The binder covers a mostly helical surface of an Hpt domain-containing protein from Geobacteraceae, where aromatic and aliphatic side chains lie among charged ones, bordered by loops and a strand. All structures and outcomes here are computed, and none has been tested by experiment.

Target sequence: MKNAEKSDRIVVQVDAEIQEAIPFFLELRKKNIAEIMTALNDKDYDQVKRLGHNIKGSGGSYGFDEVSRIGLDLETAALEQNDNAMRNLTGELEDYLARVEIVYV

Starting antibody Fv: VH: QVQLQQPGAELVRPGASVKLSCKASGYTFTDHPINWFKQRPDQGLEWIGRIIPRRGTAHYNQKFKDKAILTVDRSSSTAYMQLSSLTSEDSAVYYCTRIDYLGYDGKLESYWGQGTSVTVSS VL: DVVMTQTPLSLPVSLGDQASISCRSSQTLDLDDLGSFLHWYLQKPGQSPKLLIYKASDRASGVPDRFSGSGSGTDFTLKISRVEAEDLGVYFCSQGLKLPYTFGGGTKLEIK

Modelled complex:
């Protein structure tokens, strides 16, 4: 990756008190992406709604407000059965998780 | 293969300081935190603190905040813990560790140095 | 600090026995949908601790399936279905949820 530590990273400041939990949080969100894509391929929008709801509730406590925003938008898109929006939001989540850099404070 | 090398023993005098080393190999040193633990035979294990090698920042158990200083030398892939004002209470085995939080399969691994036995005696 | 209480302190067994070790924490170790931040280690004589179980029930890499962990909240159990000679040593539980990380006092698994 060229110059990854400069323009391509999203810095998230996280309380060192919860540092042990953060890798598990991030891995679970990556598993959610795979689950959402499977649900989308099956047109199971109720499952996308449930996953979006869980993602929405998860991010703020750890300093990942963008994860919570995407979760809310996924939940909304699932209620509207907007397949394209759900796919775009899932890609956005994947890109975010690939770019995040944790700074413990 | 991941390895954390520590010297086996240090004999030191009361009131002195000692700087314990932890030489990392087999991985990218700056990608993983290093934790330090103290173990006395009748006191079990105590977490001393953690250092983030990329930034050199450390977080401490308040119990050890005036006792231990964690540092790194990135060029030699080595973490250090300096213990100051040594007393008999500091006689213990000290471990450095790297705990991997995930492979793809979600399994956690831990890597421990062999430990440095510090003996504080007159 | 979160206090971790292990029982028993000493657990004499014969090879092939089942063994069960209990760990209780002074506050919940559960965090949201992430599970319980309770870990088990084995320390053999003259060796450094080795992680066996993390997050209450997940086996670390290379740990045989005769080791199992269970529990949530404040009450946790480590079970060994058939004790082998290589399993002898001192077992510690630890919590990784609240700083400082804390450990139980240990359970020595030894031959009767």
């Amino acid at each position: 990756m060229k110059n990854a530590e400069k323009s391509d990273r999203i810095v998230v400041q996280v309380d060192a008190e919860i540092q042990e939990a953060i890798p598990f949080f991030l891995e679970l969100r990556k598993k959610n992406i795979a689950e959402i894509m499977t649900a989308l391929n099956d047109k199971d929008y109720d499952q996308v709604k449930r996953l979006g709801h869980n993602i929405k509730g998860s991010g703020g406590s750890y300093g990942f407000d963008e994860v919570s925003r995407i979760g809310l938008d996924l939940e909304t898109a699932a209620l509207e059965q907007n397949d394209n929006a759900m796919r775009n939001l899932t890609g956005e989540l994947e890109d975010y998780l690939a770019r995040v850099e944790i700074v413990y404070v | 293969q991941v390895q954390l090398q520590q010297p086996g023993a240090e004999l030191v005098r009361p009131g002195a300081s000692v700087k314990l080393s932890c030489k990392a190999s087999g991985y990218t040193f700056t990608d993983h935190p290093i934790n330090w633990f103290k173990q006395r035979p009748d006191q079990g294990l105590e977490w001393i603190g953690r250092i983030i090698p990329r930034r050199g920042t450390a977080h401490y158990n308040q119990k050890f905040k005036d006792k231990a200083i964690l540092t790194v030398d990135r060029s030699s892939s080595t973490a250090y813990m300096q213990l100051s004002s040594l007393t008999s209470e500091d006689s213990a085995v000290y471990y450095c560790t790297r705990i991997d939080y995930l492979g793809y399969d979600g399994k956690l691994e831990s890597y421990w140095g062999q430990g440095t036995s510090v003996t504080v005696s007159s | 600090d979160v206090v971790m209480t292990q029982t028993p302190l000493s657990l004499p067994v014969s090879l092939g026995d089942q063994a069960s070790i209990s760990c209780r924490s002074s506050q919940t170790l559960d965090l949201d949908d992430l599970g319980s931040f309770l870990h088990w280690y084995l320390q053999k004589p003259g060796q450094s601790p080795k992680l066996l179980i993390y997050k209450a029930s997940d086996r670390a890499s290379g740990v045989p399936d005769r080791f199992s962990g269970s529990g949530s909240g404040t009450d946790f159990t480590l079970k060994i279905s058939r004790v082998e000679a290589e399993d002898l040593g001192v077992y510690f539980c630890s919590q990784g949820l609240k700083l400082p990380y804390t450990f139980g006092g240990g359970t020595k698994l030894e031959i009767k």

Binder residues carry H: for the heavy chain or L: for the light, and target residues have no prefix. Numbering is sequential along each chain.

## H:102 and L:54

What happens with valine in place of H:Leu102 and phenylalanine in place of L:Tyr54?

Computed binding goes down. In the starting design, the CDR-H3 leucine rests against Phe24 and Glu27, and the framework tyrosine also meets Phe24. Shorter reach or the missing hydroxyl could matter, but the mutant cannot be placed reliably on the target.

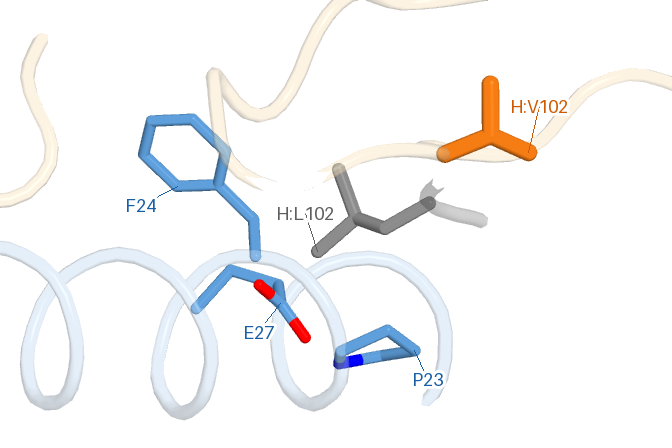
Valine in place of H:Leu102, with the old side chain gray, the new one orange, and target residues Pro23, Phe24 and Glu27 blue. The close-ups each come from a single predicted structure, whose polar contacts are dashed; the text follows the consensus of the predictions, so the two can differ.

## H:54, H:101 and L:55

How do valine in place of H:Arg54, phenylalanine in place of H:Tyr101 and tryptophan in place of L:Lys55 fare?

Together they send computed binding down. H:Arg54 only grazes Glu101, whereas H:Tyr101 lies across Glu20, Pro23 and Phe24, and L:Lys55 flanks Phe24. A bulky tryptophan might crowd that ring, though the new contacts are uncertain.

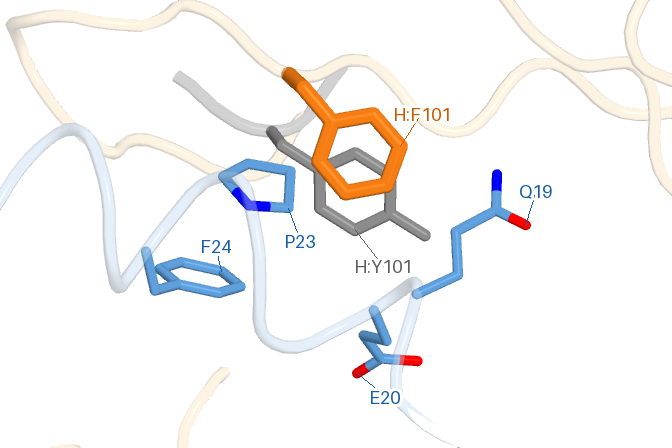
Phenylalanine in place of H:Tyr101, overlaid on the earlier pose beside Glu20, Pro23 and Phe24.

## L:99

What does lysine in place of L:Leu99 do?

It takes computed binding down. This CDR-L3 leucine leans on Glu17 and hydrogen-bonds to it through its own backbone. Lysine could in principle pair with the glutamate, but no dependable pose emerges, suggesting that a hydrophobic side chain serves better here.

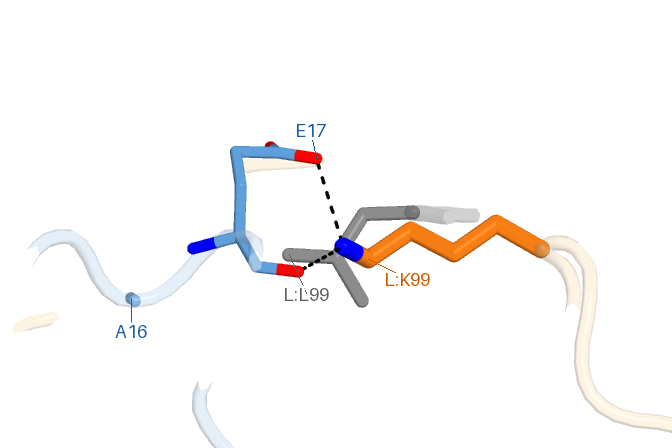
Lysine in place of L:Leu99, near Ala16 and Glu17.

## H:104, L:34 and L:101

What follows from phenylalanine in place of both H:Tyr104 and L:Tyr101, with tyrosine in place of L:Leu34?

For this mutant, computed binding goes down, and its placement is unclear. Neither original tyrosine has much contact with the target, while L:Leu34 in CDR-L1 nestles against Phe25 and Tyr62. A ring may fit poorly there, although the lost hydroxyls could also contribute.

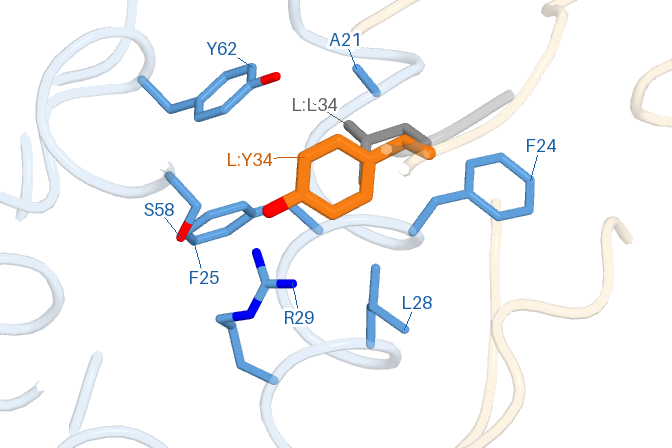
Tyrosine in place of L:Leu34, overlaid on the earlier pose near Phe25, Leu28 and Tyr62.

## H:50 and L:99

What about proline in place of H:Arg50 and phenylalanine in place of L:Leu99?

Computed binding goes up, and this becomes the best design so far. Proline gives up the arginine's hydrogen bonds to Gln19 and the Ala16 backbone, and merely brushes Gln19. L:Phe99 loses the leucine's backbone hydrogen bond but covers Ala16 as well as Glu17. Its broader face plausibly outweighs the losses, though neither substitution is tested alone.

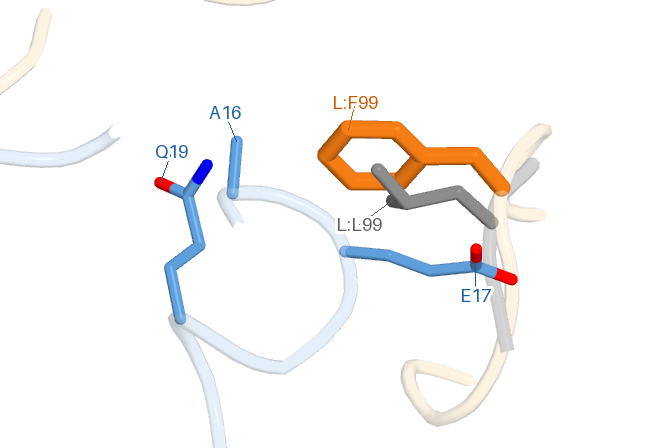
Phenylalanine in place of L:Leu99, beside Ala16, Glu17 and Gln19.

## H:33, H:102 and L:32

How does the design respond to leucine in place of H:Pro33, aspartate in place of H:Leu102 and tyrosine in place of L:Asp32?

Its computed binding goes down. Beforehand, H:Pro33 skims Gln19, H:Leu102 covers Pro23, Phe24 and Glu27, and L:Asp32 hydrogen-bonds to Tyr62. An aspartate near Glu27 may be repelled, and tyrosine may disrupt the bond to Tyr62, but there is no trustworthy pose to check.

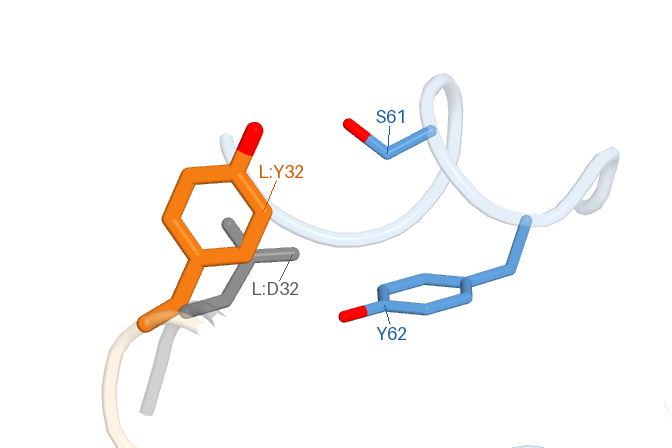
Tyrosine in place of L:Asp32, overlaid on the earlier pose by Ser61 and Tyr62.

## L:37 and L:96

What comes of leucine in place of L:Phe37 and aspartate in place of L:Gly96?

Computed binding goes down sharply. The CDR-L1 phenylalanine sits against Glu20, Ala21 and Phe24, and the glycine lies just within reach of Glu20. The new geometry is unresolved, but losing the ring and adding an acid near Glu20 could each be costly.

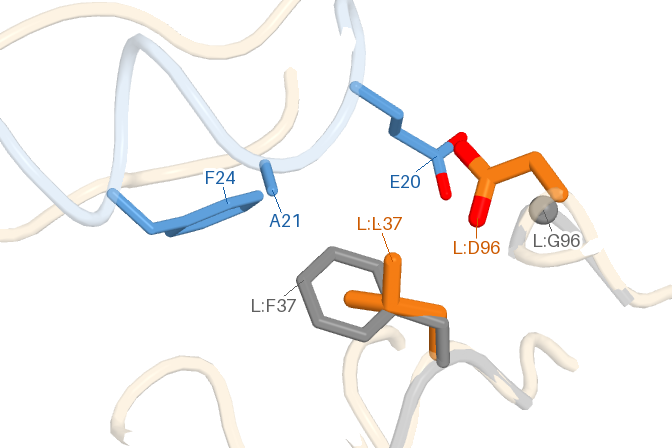
Leucine in place of L:Phe37 and aspartate in place of L:Gly96, overlaid on the earlier pose with Glu20, Ala21 and Phe24.

## L:54

What is the effect of serine in place of L:Tyr54?

Alone, it sends computed binding far down and leaves the pose uncertain. The tyrosine rests against Phe24, which serine is probably too short to reach. The large side chain may also brace neighbouring binder loops.

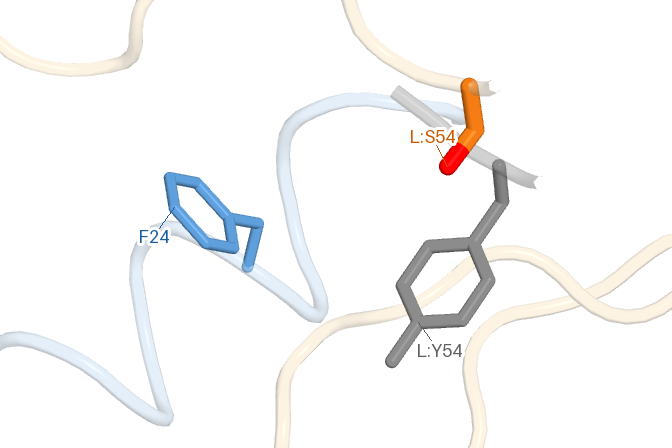
Serine in place of L:Tyr54, shown with Phe24.

## H:50 and L:98

What happens with arginine in place of H:Pro50 and histidine in place of L:Lys98?

Computed binding goes up, and both are carried forward. The restored CDR-H2 arginine again hydrogen-bonds to Gln19 and the Ala16 backbone. Histidine makes no lasting contact where lysine grazed Glu17, while L:Tyr101 gains a hydrogen bond to the Glu17 backbone. These bonds probably explain the gain, suggesting that the earlier mutant improved despite its proline.

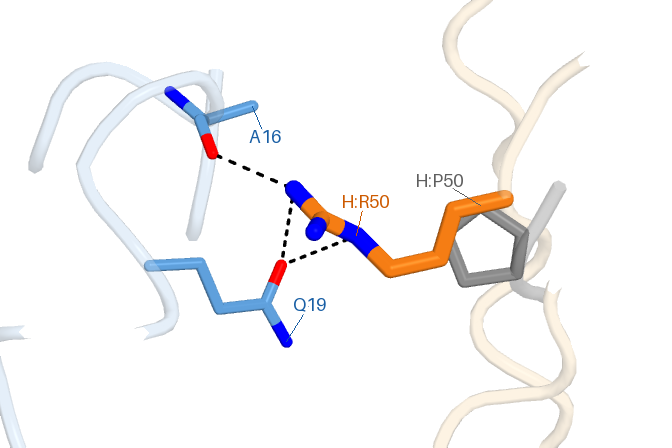
Arginine in place of H:Pro50, beside Ala16 and Gln19.

## L:37, L:97 and L:99

How do isoleucine in place of L:Phe37, glutamate in place of L:Leu97 and leucine in place of L:Phe99 fare?

They bring computed binding steeply down, with no reliable placement. The rings that covered Ala16, Glu17, Glu20, Ala21 and Phe24 are gone, and an acid arrives where L:Leu97 brushed Glu17 and Ile18. Poorer packing and charge repulsion are both plausible causes.

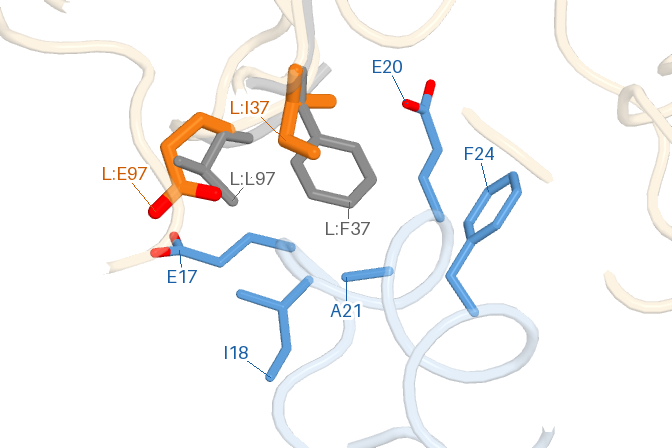
Isoleucine in place of L:Phe37 and glutamate in place of L:Leu97, overlaid on the earlier pose near Glu17, Glu20 and Phe24.

## L:34 and L:97

What about phenylalanine in place of L:Leu34 and tyrosine in place of L:Leu97?

Here computed binding goes down a long way. In the best design so far, L:Leu34 meets Phe25, and L:Leu97 lightly contacts Glu17 and Ile18. Rigid rings may need more room than these sites offer, though the mutant's contacts are unknown.

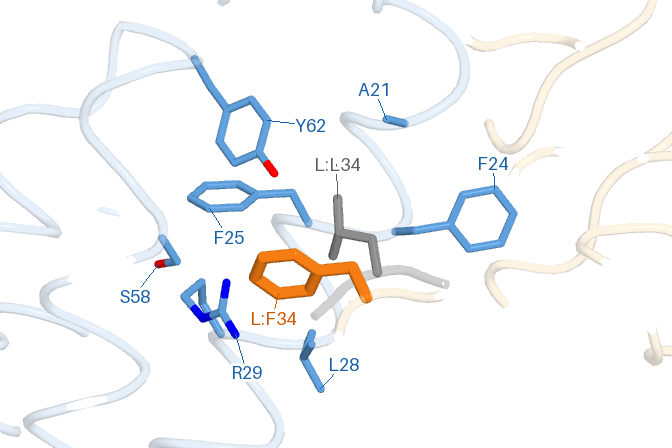
Phenylalanine in place of L:Leu34, overlaid on the earlier pose near Phe25, Leu28 and Tyr62.

## H:55

What does tyrosine in place of H:Arg55 do?

Computed binding goes up, so the tyrosine stays. At this CDR-H2 position, a salt bridge with Glu101 on the target's strand becomes a hydrogen bond to the same residue. That exchange does not by itself explain the improvement.

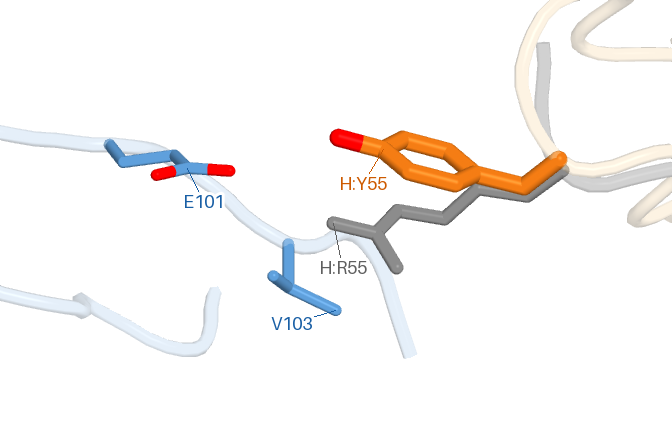
Tyrosine in place of H:Arg55, near Glu101 and Val103.

## H:108, H:109 and L:97

What follows from proline in place of H:Leu108, tyrosine in place of H:Glu109 and isoleucine in place of L:Leu97?

With these, computed binding goes up, and all are kept. H:108 loses a faint contact with Phe24, H:109 has no steady contact either way, and L:Ile97 skims Glu17 and Ile18 as leucine did. Elsewhere, L:Tyr101 gains a hydrogen bond to the Ala16 backbone, and L:Tyr54 no longer rests on Phe24. The benefit may be indirect, through loop shape or the removal of a negative charge.

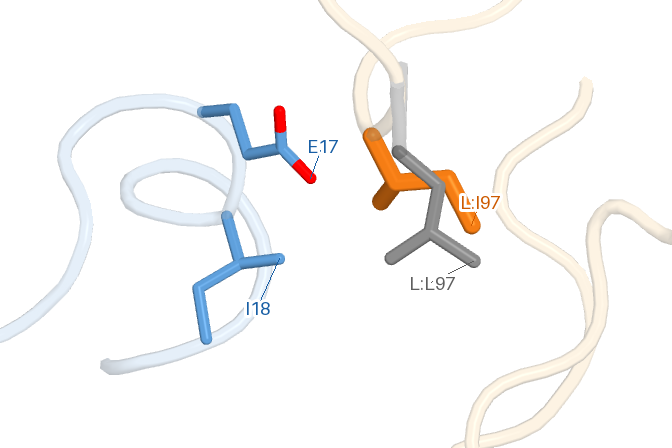
Isoleucine in place of L:Leu97, beside Glu17 and Ile18.

## H:52, L:37 and L:101

How does the design respond to lysine in place of H:Ile52, leucine in place of L:Phe37 and histidine in place of L:Tyr101?

Its computed binding goes far down. Lysine keeps the isoleucine's contact with Tyr104, and leucine holds Ala21 and Phe24 but loses Glu20. Histidine only grazes Glu20, forfeiting the tyrosine's hydrogen bonds to the Ala16 and Glu17 backbone.

Nearby, H:Leu102 leaves Phe24 and L:Phe99 leaves Ala16, while H:Tyr101 picks up Pro23 and L:Tyr54 regains Phe24. The shorter light-chain side chains probably loosen the fit, but no substitution is isolated.

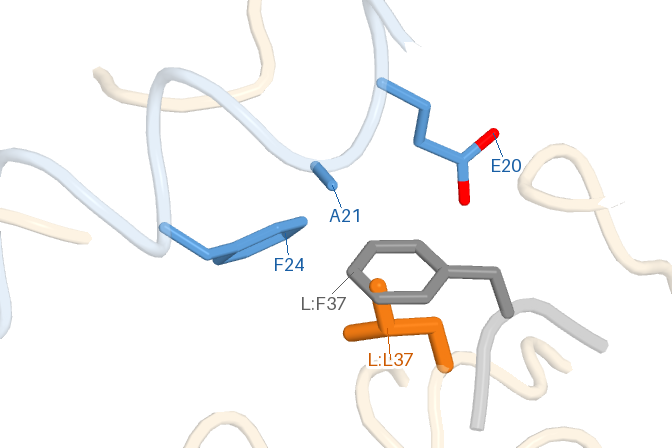
Leucine in place of L:Phe37, with Glu20, Ala21 and Phe24.

## H:55, L:37 and L:55

What comes of glutamine in place of H:Tyr55, tyrosine in place of L:Phe37 and serine in place of L:Lys55?

Computed binding goes down by a wide margin, and the pose cannot be trusted. The bond from H:55 to Glu101 and the contact of L:55 with Phe24 are both at risk. An added hydroxyl at L:37 might also be hard to bury against Glu20, Ala21 and Phe24.

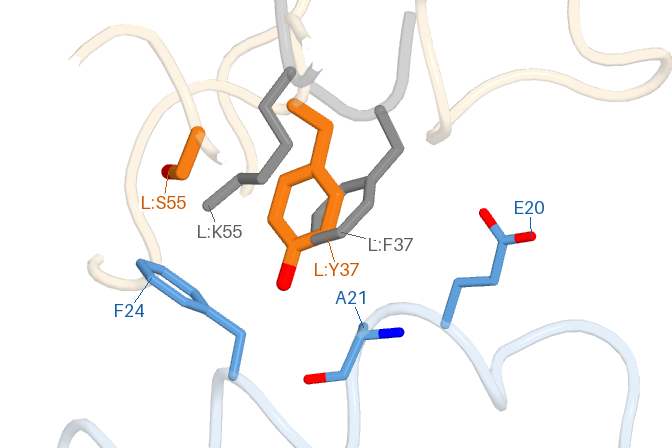
Tyrosine in place of L:Phe37 and serine in place of L:Lys55, overlaid on the earlier pose by Glu20, Ala21 and Phe24.

## The design and its target

The best design overall differs from the start by H:Tyr55, H:Pro108, H:Tyr109, L:Ile97, L:His98 and L:Phe99. Its predicted binding is far better, and its interface is modelled with confidence.

Its sequence: VH: QVQLQQPGAELVRPGASVKLSCKASGYTFTDHPINWFKQRPDQGLEWIGRIIPRYGTAHYNQKFKDKAILTVDRSSSTAYMQLSSLTSEDSAVYYCTRIDYLGYDGKPYSYWGQGTSVTVSS VL: DVVMTQTPLSLPVSLGDQASISCRSSQTLDLDDLGSFLHWYLQKPGQSPKLLIYKASDRASGVPDRFSGSGSGTDFTLKISRVEAEDLGVYFCSQGIHFPYTFGGGTKLEIK

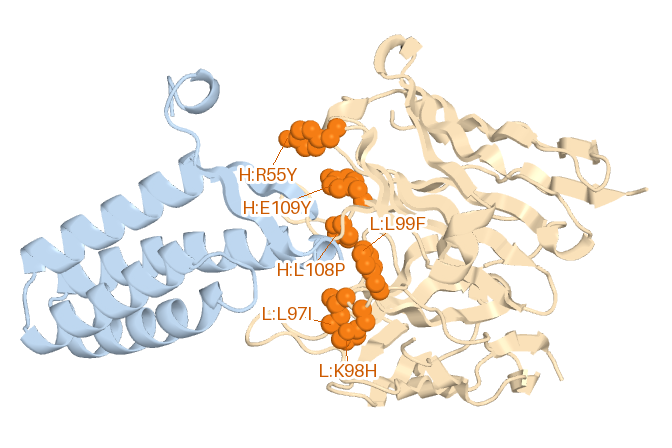
The whole final complex, with the target pale blue, the binder pale orange and the side chains that differ from the start as orange spheres.

The predictions favor hydrophobic cover around Phe24, supplied by L:Phe37, H:Tyr101, H:Leu102 and the long side chain of L:Lys55. Every mutant that replaces L:Phe37 fares far worse, though always alongside other substitutions. L:Leu31 and L:Leu34 extend the cover over Ile18, Phe25, Leu28 and Tyr62. Beside Ala16 and Glu17, L:99 suits a hydrophobic residue, probably best an aromatic one.

Around this core, they favor specific polar partners: H:Arg50 for Gln19 and the Ala16 backbone, L:Tyr101 for the Ala16 and Glu17 backbone, and H:Tyr55 for Glu101. The best design also retains L:His39 for Glu20, L:Asp32 for Tyr62 and L:Asp33 for Arg29.

The clearest things to avoid are lysine at L:99 and serine at L:54, each of which lowers computed binding alone. On the weaker evidence of combined substitutions, the predictions also disfavor aromatic rings at L:34 and new acids at H:102, L:96 or L:97, close to the target's glutamates.